Mutations in an antibody Fv against a DUF4351 domain-containing protein

The target is a DUF4351 domain-containing protein from unclassified Candidatus Kentron.

Target sequence: MMSQFARDITKTARQEALREGMRQGMQQGMRQGVQQGMQQGMRQGVQQGMQRGRQEGEAGLLLRLLSYRFHPLPDEITQRIHTADPNTIEAWAARILDAKSLDEVFGE

Starting Fv, with each chain numbered sequentially: VH: EVQLVQSGAEVKKPGESLKISCKGSGYTSTYYWIGWVRQMPGKGLEWMGIIWLSNSSTRYSPSFQGQVTISADKSITTAYLQWSSLKASDTAMYYCARPDGGEGFAYWGQGTLVTVSS VL: DIVMTQTPLSSPVTLGQPASISCRSSQSLLHLDIVYLLSWLQQRPGQPPRLLIYDASTRASGVPDRFSGSGAGTDFTLKISRVEAEDVGVYYCMQYVQAPFTFGGGTKVEIK

The two are predicted to dock like this:
């Protein structure tokens, strides 16, 4: 049985905000992603852009999910996400379904 | 349970200073906003500003910028509203509230009545 | 600033009959293209405000289902399906889409 917190996360407009944020992040990554068949020098630039696009997309998705749930979002949180490495962002994202507050997301 | 408990009613004269408090309990985190709302006698609600407890970052309504100071002591989960020089027009009920993410302003203090008269 | 206009100013209602309160904003309250950040608050005589509805249509915990919120864009409505004696008080809408957060002028619900 799903926890009550998990049901609270998935119902109403929160699930729609999650889907929209995921679409936006994937759109950025795919836009910068690889259309295979490019020339050698352009292929290296696309690979580097794809990596950066994924990192920026993950941060953007996390920010939109947090902004939906915890509006207004404090500048402290926005800055932490923009300066965090990808592994840290993924760890925070994994907590968001069960978190009841911002401090539960960030391990405060 | 989360509660916001405000300091008691105040009777003051014009020109005096005042600092009122709003203490949160049932929650030890500083990762939340506390907002202040004014209600003048017989009137509606007016948002004054909010403070992020963790680092005291504040946002004021333009109508109250420079008129009051919002501050916090995160070690005791307390926010403050203060005046350096009260006016009779500051007579009002003052509420603190927590603008919480998923439920808007779900938690409200009991109010602090401030009366300023000569 | 987003101006919030409430009507009516006063709503005397026979016990058990419905009440309907309107709130209009000077600009859209849509956030993230998905959710309207509009709350309805109840203030009973001598009490602090109490949250009834958030995100335009979601009832807060512990609020009876006779309270419902609806609307979109700039036009929002709070309905009480059957007014009870404990529903006497002043009702406010509030936007929290952008600072400064602003309230409607209030609607007094009373039993006639």
């Amino acid at each position: 049985m799903m926890s009550q917190f998990a049901r609270d996360i998935t119902k109403t407009a929160r699930q729609e905000a999650l889907r929209e944020g995921m679409r936006q992040g994937m759109q950025q990554g795919m836009r910068q992603g690889v259309q295979q068949g490019m020339q050698q020098g352009m292929r290296q630039g696309v690979q580097q852009g794809m990596q950066r696009g994924r990192q920026e997309g993950e941060a953007g998705l996390l920010l939109r999910l947090l902004s939906y749930r915890f509006h207004p979002l404090p500048d402290e949180i926005t800055q932490r996400i923009h300066t965090a490495d990808p592994n840290t962002i993924e760890a925070w994202a994994a907590r968001i379904l069960d978190a009841k507050s911002l401090d539960e997301v960030f391990g405060e | 349970e989360v509660q916001l408990v405000q300091s008691g009613a105040e009777v003051k004269k014009p020109g005096e200073s005042l600092k009122i408090s709003c203490k949160g309990s049932g929650y030890t985190s500083t990762y939340y906003w506390i907002g202040w709302v004014r209600q003048m006698p017989g009137k509606g609600l007016e948002w004054m500003g909010i403070i992020w407890l963790s680092n005291s970052s504040t946002r004021y309504s333009p109508s109250f910028q420079g008129q009051v100071t919002i501050s916090a002591d995160k070690s005791i989960t307390t926010a403050y509203l203060q005046w350096s020089s009260l006016k009779a027009s500051d007579t009002a009920m003052y509420y603190c509230a927590r603008p919480d993410g998923g439920e808007g302003f779900a938690y409200w203090g009991q109010g602090t009545l401030v009366t300023v008269s000569s | 600033d987003i101006v919030m206009t409430q009507t009516p100013l006063s709503s005397p209602v026979t016990l058990g009959q419905p009440a309907s309160i309107s709130c209009r904003s000077s600009q859209s309250l849509l956030h993230l293209d998905i959710v309207y950040l509009l709350s309805w608050l109840q203030q009973r005589p001598g009490q602090p405000p109490r949250l009834l509805i958030y995100d335009a249509s979601t009832r807060a915990s512990g609020v009876p289902d006779r309270f419902s919120g609806s609307g979109a864009g700039t036009d929002f409505t709070l309905k009480i399906s059957r007014v009870e004696a404990e529903d006497v008080g002043v009702y406010y809408c509030m936007q929290y889409v952008q600072a400064p957060f602003t309230f409607g002028g209030g609607t007094k619900v009373e039993i006639k």

However plausible they seem, all structures and binding effects described here are computed, not measured.

1. The first variant combines heavy-chain Y27L and W33E. Y27 grazes target S101, while W33 lies against target P72 and P74 and hydrogen-bonds to the P72 backbone. Relative to the incumbent (the best design so far, here the starting Fv), predicted binding deteriorates, and the variant is dropped. No reliable pose emerges. Glutamate can neither cover prolines as an indole does nor donate its hydrogen bond, a plausible cause, though this pair alone cannot separate the mutations.

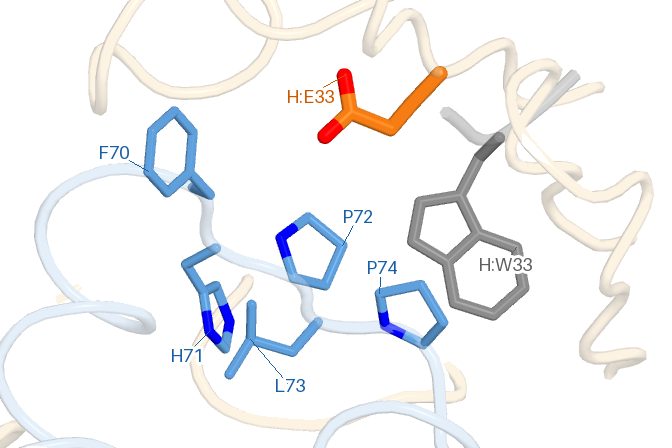
Heavy-chain W33E near target P72 and P74, with the old side chain gray, the new one orange and target residues blue. These views use one predicted model apiece and draw its polar contacts as dashes; the text follows the consensus of the predictions, so the two can differ.

2. Heavy-chain W52L accompanies light-chain V97G. W52 rests on target P74 and L102 and hydrogen-bonds to E76; the V97 backbone bonds to target H71. Following these mutations, the modelled complex is less stable, and the incumbent stays. The pose is uncertain. Leucine lacks tryptophan's breadth and ring NH, and glycine may loosen the light-chain loop, so either could be responsible.

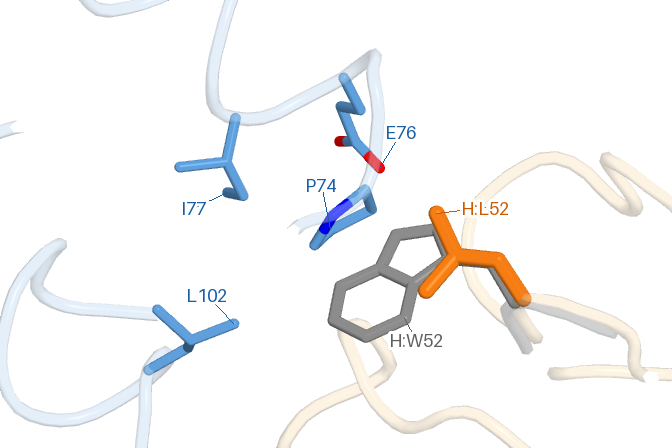
Heavy-chain W52L laid onto the earlier pose, near target P74, E76 and L102.

3. Heavy-chain Y31D and G101E come next. Y31 nestles among target I77, L102, D103, F106 and E108 and hydrogen-bonds to E76 and R80; G101 only brushes target R69 and F70. The variant is predicted to bind less favorably than the incumbent and is set aside. Its contacts cannot be assigned, but aspartate would remove aromatic packing and bring negative charge close to several target carboxylates.

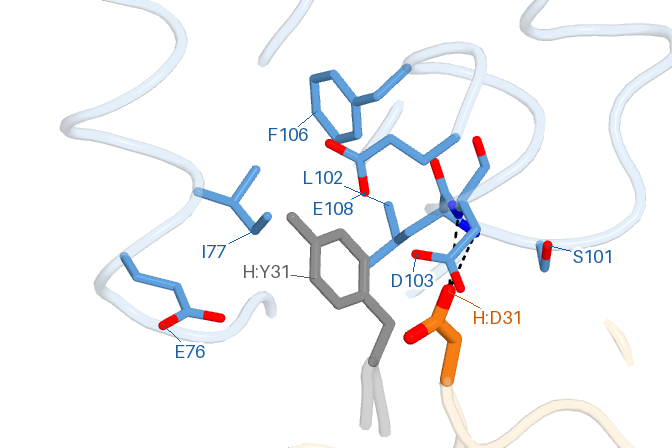
Heavy-chain Y31D among target E76, I77, L102, D103 and F106.

4. The binder is changed by heavy-chain R59H and G101Q. R59 forms a salt bridge with target D75, and G101 lies at the edge of target R69 and F70. What follows for predicted binding is little net effect, so the incumbent remains. In a shifted pose, H59 has no lasting contact and Q101 leans on target K100. The salt bridge may be dispensable, or the new contact may offset its loss.

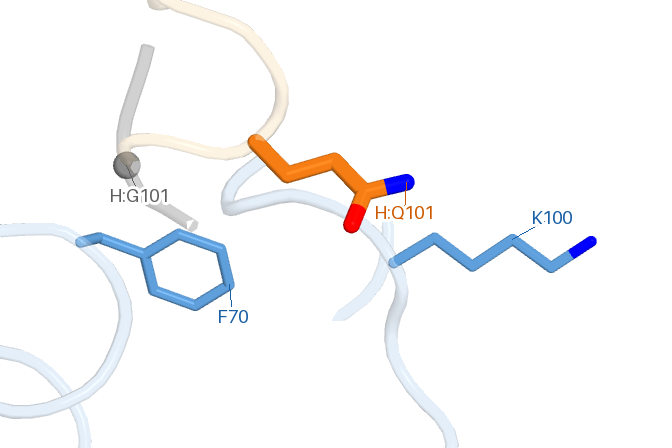
Heavy-chain G101Q near target F70 and K100, with the old binder laid onto the new pose.

5. Heavy-chain Y31N and G101I replace the tyrosine seated against target I77, L102 and F106 and the glycine bordering target R69 and F70. The bottom line is poorer predicted binding, and neither mutation is kept. There is no dependable pose. Because asparagine is neutral, charge repulsion cannot explain both Y31 variants. Loss of the ring could, although both also alter G101.

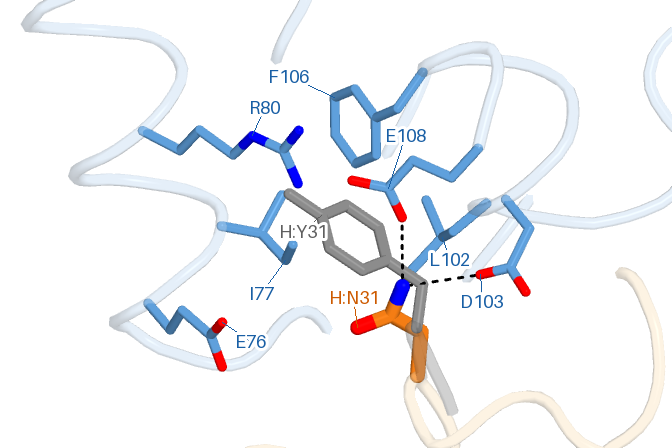
Heavy-chain Y31N among target I77, R80, L102 and F106.

6. Heavy-chain Y27N is paired with light-chain Y96L. Y27 makes glancing contact with target S101, and Y96 hydrogen-bonds through its backbone to target H71. Relative to the incumbent, computed binding deteriorates, and the pair is discarded. The pose is unresolved, and the old contacts offer little explanation, since leucine retains the same backbone groups. Either tyrosine might help shape its own loop.

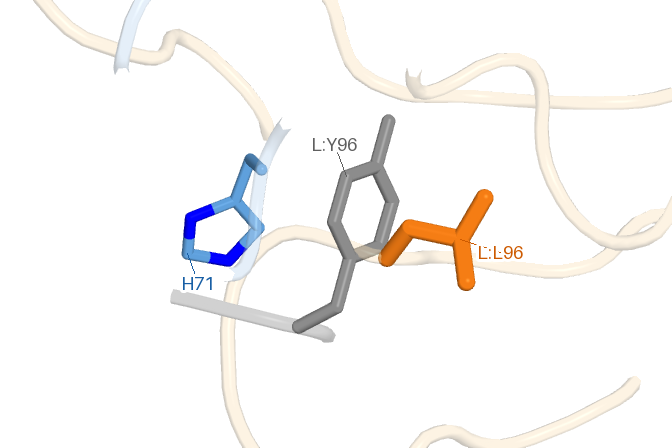
Light-chain Y96L beside target H71.

7. Light-chain H31W and L32Y enlarge adjacent residues of CDR-L1. H31 skims target S67 and H71, while L32 sits against target R64, S67 and Y68. Following these mutations, the modelled complex is about equally stable, and the incumbent holds. The pose moves: W31 brushes target S67 and Y68, Y32 packs only against Y68, and heavy-chain G102 loses its backbone hydrogen bond with target R69. The added bulk appears to rearrange the interface without net benefit.

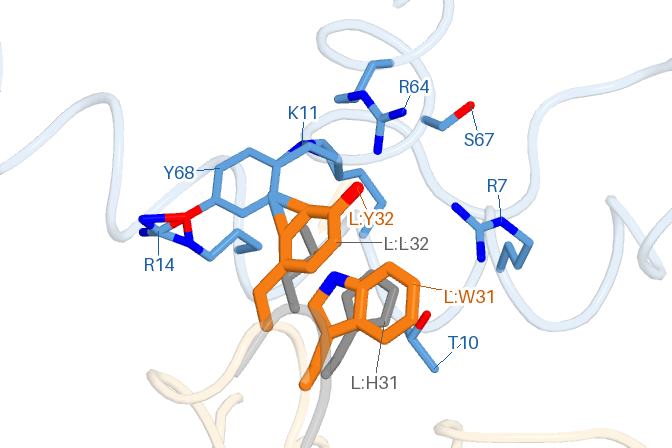
Light-chain H31W and L32Y near target R64, S67 and Y68, with the old binder laid onto the new pose.

8. Heavy-chain R59W and light-chain H31S replace the arginine paired with target D75 and the histidine lightly touching target S67 and H71. This variant is expected to bind less favorably than the incumbent and is not retained. No trustworthy pose is available. Variant 4 gives up the same salt bridge at no evident net cost, so tryptophan's bulk or the missing histidine may matter here.

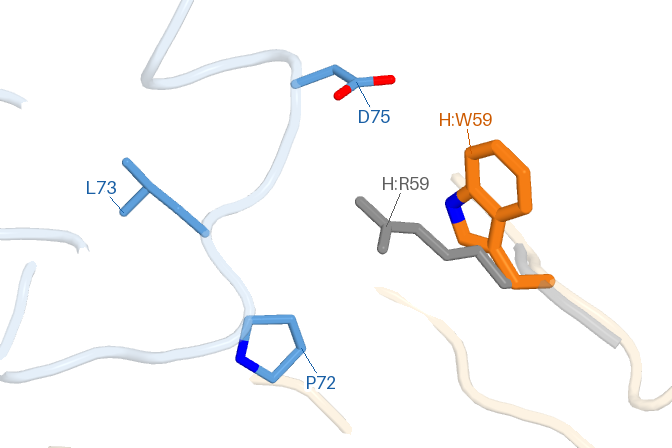
Heavy-chain R59W laid onto the earlier pose, near target P72, L73 and D75.

9. The binder is changed by heavy-chain Y27F and W52E. Y27 just reaches target S101; W52 covers target P74 and L102 and bonds to E76. What follows is a predicted impairment of binding, leaving the incumbent in place. New contacts are uncertain. As in variant 2, losing the indole is a likely cause, and glutamate could additionally repel target E76.

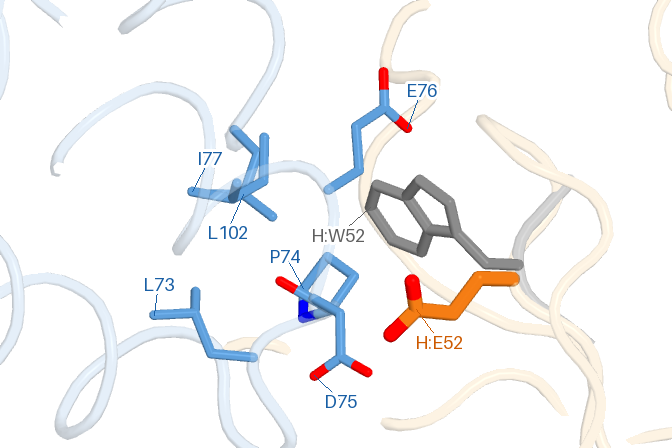
Heavy-chain W52E laid onto the earlier pose, near target P74, E76 and L102.

10. Heavy-chain Y27L returns with the light-chain framework mutation Y54F. Y27 grazes target S101, and Y54 has no persistent target contact. On balance, predicted binding is essentially unaffected, and the incumbent stays. The pose is unreliable, which calls for caution, but the apparent tolerance of Y27L points toward W33E as the costly mutation in variant 1.

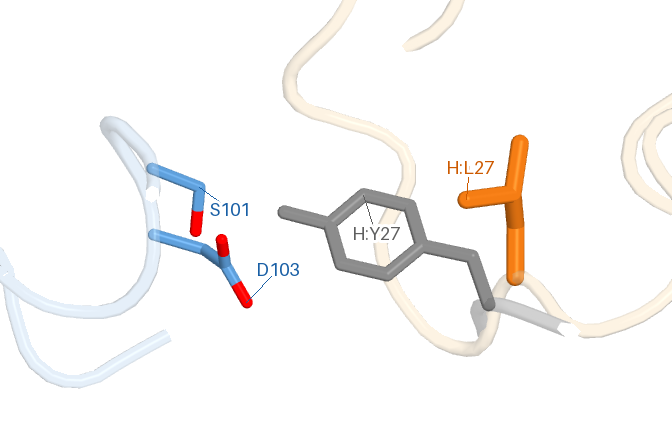
Heavy-chain Y27L laid onto the earlier pose, near target S101 and D103.

11. Heavy-chain G102Y is combined with light-chain L32G. G102 shares a backbone-to-backbone hydrogen bond with target R69, and L32 contacts target R64, S67 and Y68. Relative to the incumbent, predicted binding improves, and both mutations are carried forward. In a shifted pose, Y102 only brushes target Y68 and R69, and G32 makes no sustained contact. Packing is also lost between heavy-chain S29 and target D103, heavy-chain Y31 and target E108, and light-chain F101 and target P72. These contacts do not explain the gain; moving bulk from one loop to another may let the Fv settle better.

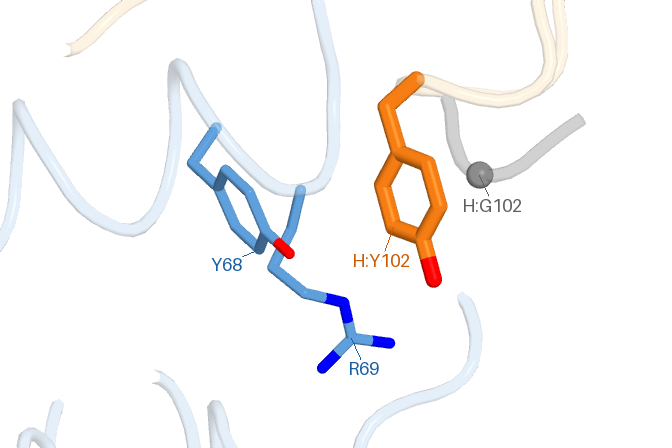
Heavy-chain G102Y near target Y68 and R69, with the old binder laid onto the new pose.

12. Heavy-chain S29N and light-chain L37F alter a serine hydrogen-bonded to target D103 and a leucine resting on target H71. Following these mutations, the modelled complex is far less stable, and both are rejected. No clear pose is found. Each replacement is larger than the original, so crowding at either site is a reasonable inference.

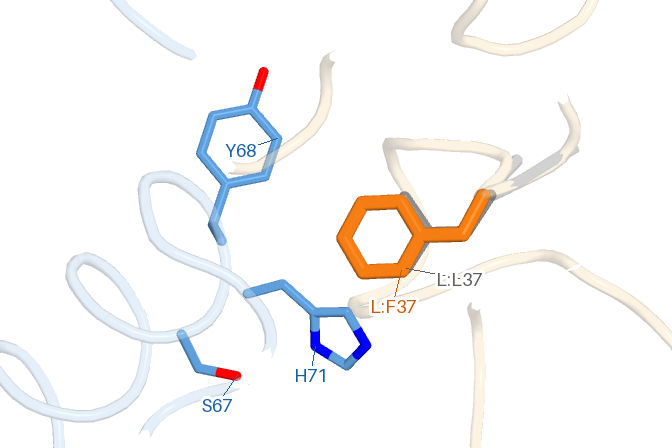
Light-chain L37F laid onto the earlier pose, near target S67, Y68 and H71.

13. Heavy-chain E103I and light-chain V35I change residues that have no steady hold on the target in the incumbent. The variant is predicted to bind more favorably and becomes the new incumbent. The pose shifts, with I35 just reaching target Y68 and I103 still out of regular contact. Heavy-chain Y102 now packs against target R69 and restores the backbone bond to it, while light-chain Y96 gains a hydrogen bond to the target H71 backbone. Heavy-chain Y31 leaves target D103, and light-chain H31 loses a hydrogen bond to target S67. The benefit seems indirect, perhaps through loop positioning, and cannot be assigned to either mutation.

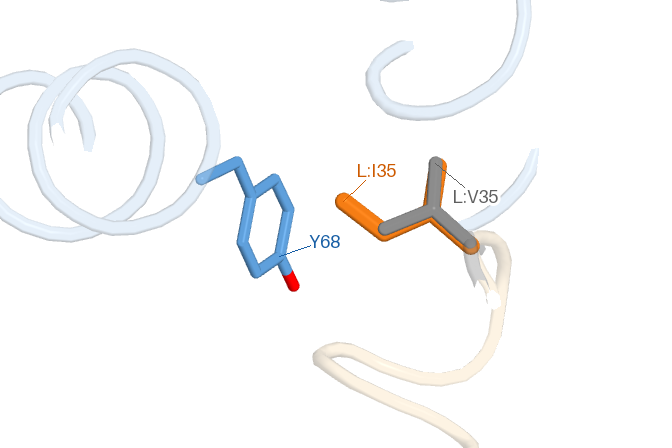
Light-chain V35I near target Y68, with the old binder laid onto the new pose.

14. The binder is changed by heavy-chain N55S and S57E in CDR-H2. N55 lightly touches target E76, and S57 has no consistent partner. What follows is a predicted enhancement of binding, and this variant takes over as incumbent. S55 fits against target E76, while E57 lies along target P74 and D75 and hydrogen-bonds to the D75 backbone. Heavy-chain R59 gains a bond to the target L73 backbone. The closer fit apparently outweighs any repulsion between E57 and the nearby target D75 carboxylate.

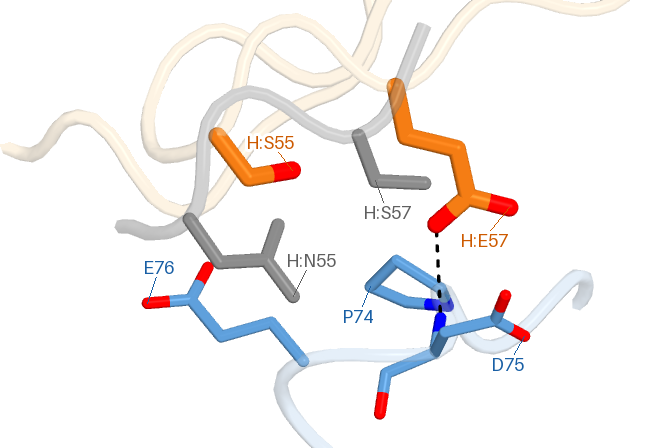
Heavy-chain N55S and S57E beside target P74, D75 and E76.

15. Heavy-chain S54T and G101N replace a serine hydrogen-bonded to target E76 and a glycine skirting target R69, F70 and H71. The bottom line is poorer predicted binding, so the incumbent stands. In a shifted pose, T54 touches target E76 without the hydrogen bond, and N101 bonds to the target K100 backbone. Heavy-chain W52 gains packing against target E76. Heavy-chain Y31 picks up packing with target D103 and a hydrogen bond to E108 but leaves I77. The new contacts may not repay the lost serine bond and nonpolar packing.

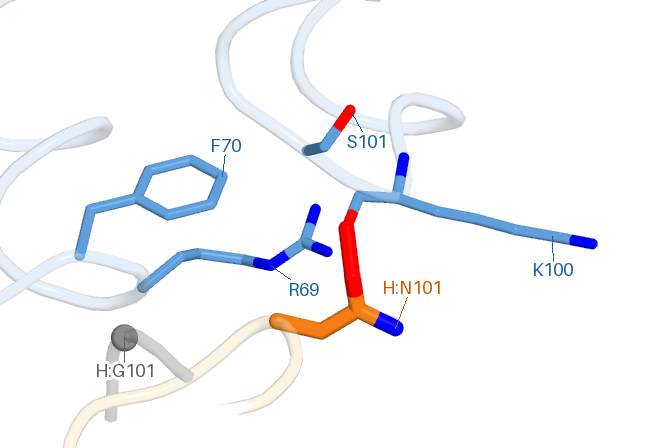
Heavy-chain G101N near target R69, F70 and K100, with the old binder laid onto the new pose.

The best design is variant 14, predicted to bind far better than the starting Fv. It carries heavy-chain N55S, S57E, G102Y and E103I with light-chain L32G and V35I.

Final sequence: VH: EVQLVQSGAEVKKPGESLKISCKGSGYTSTYYWIGWVRQMPGKGLEWMGIIWLSSSETRYSPSFQGQVTISADKSITTAYLQWSSLKASDTAMYYCARPDGYIGFAYWGQGTLVTVSS VL: DIVMTQTPLSSPVTLGQPASISCRSSQSLLHGDIIYLLSWLQQRPGQPPRLLIYDASTRASGVPDRFSGSGAGTDFTLKISRVEAEDVGVYYCMQYVQAPFTFGGGTKVEIK

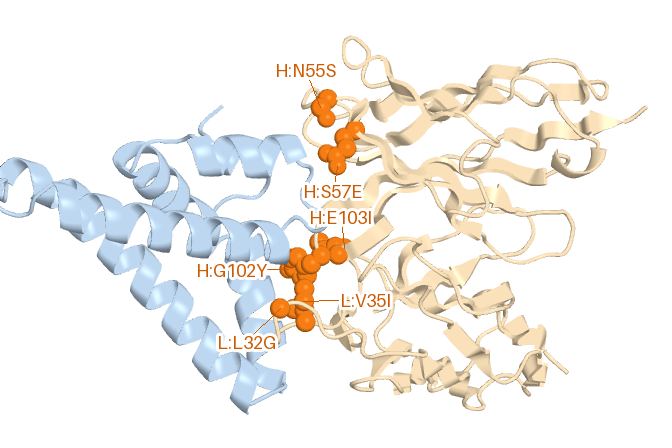
The final complex, with the target pale blue, the binder pale orange and side chains that differ from the start as orange spheres.

The predictions favor an aromatic heavy-chain core: Y31 against target I77, L102 and F106 with a hydrogen bond to R80, W33 over target P72 and P74, and W52 against target P74, I77 and L102. Around it, they favor small hydroxyl side chains at heavy-chain 29 and 54, bonding to target D103 and E76 respectively. Serine at heavy-chain 55 together with glutamate at 57 suits the target stretch from P74 to E76.

Along target R64 to H71, the favored arrangement pairs heavy-chain Y102, which meets target R69 and D8, with glycine at light-chain 32. Aliphatic light-chain I34 and I35 cover target Y68, the latter adopted together with isoleucine at heavy-chain 103. Light-chain H31 contacts target S67, Y68 and H71, and light-chain D33 forms a salt bridge with target R64. Light-chain L37 and the backbones of Y96 and V97 hold target H71.

Because every variant carries paired mutations, advice on single positions remains inference. Within that limit, the predictions argue against replacing the core aromatics with smaller or acidic residues, enlarging heavy-chain S29 and light-chain L37 together, disturbing light-chain Y96 or V97, and giving up the heavy-chain S54 hydrogen bond.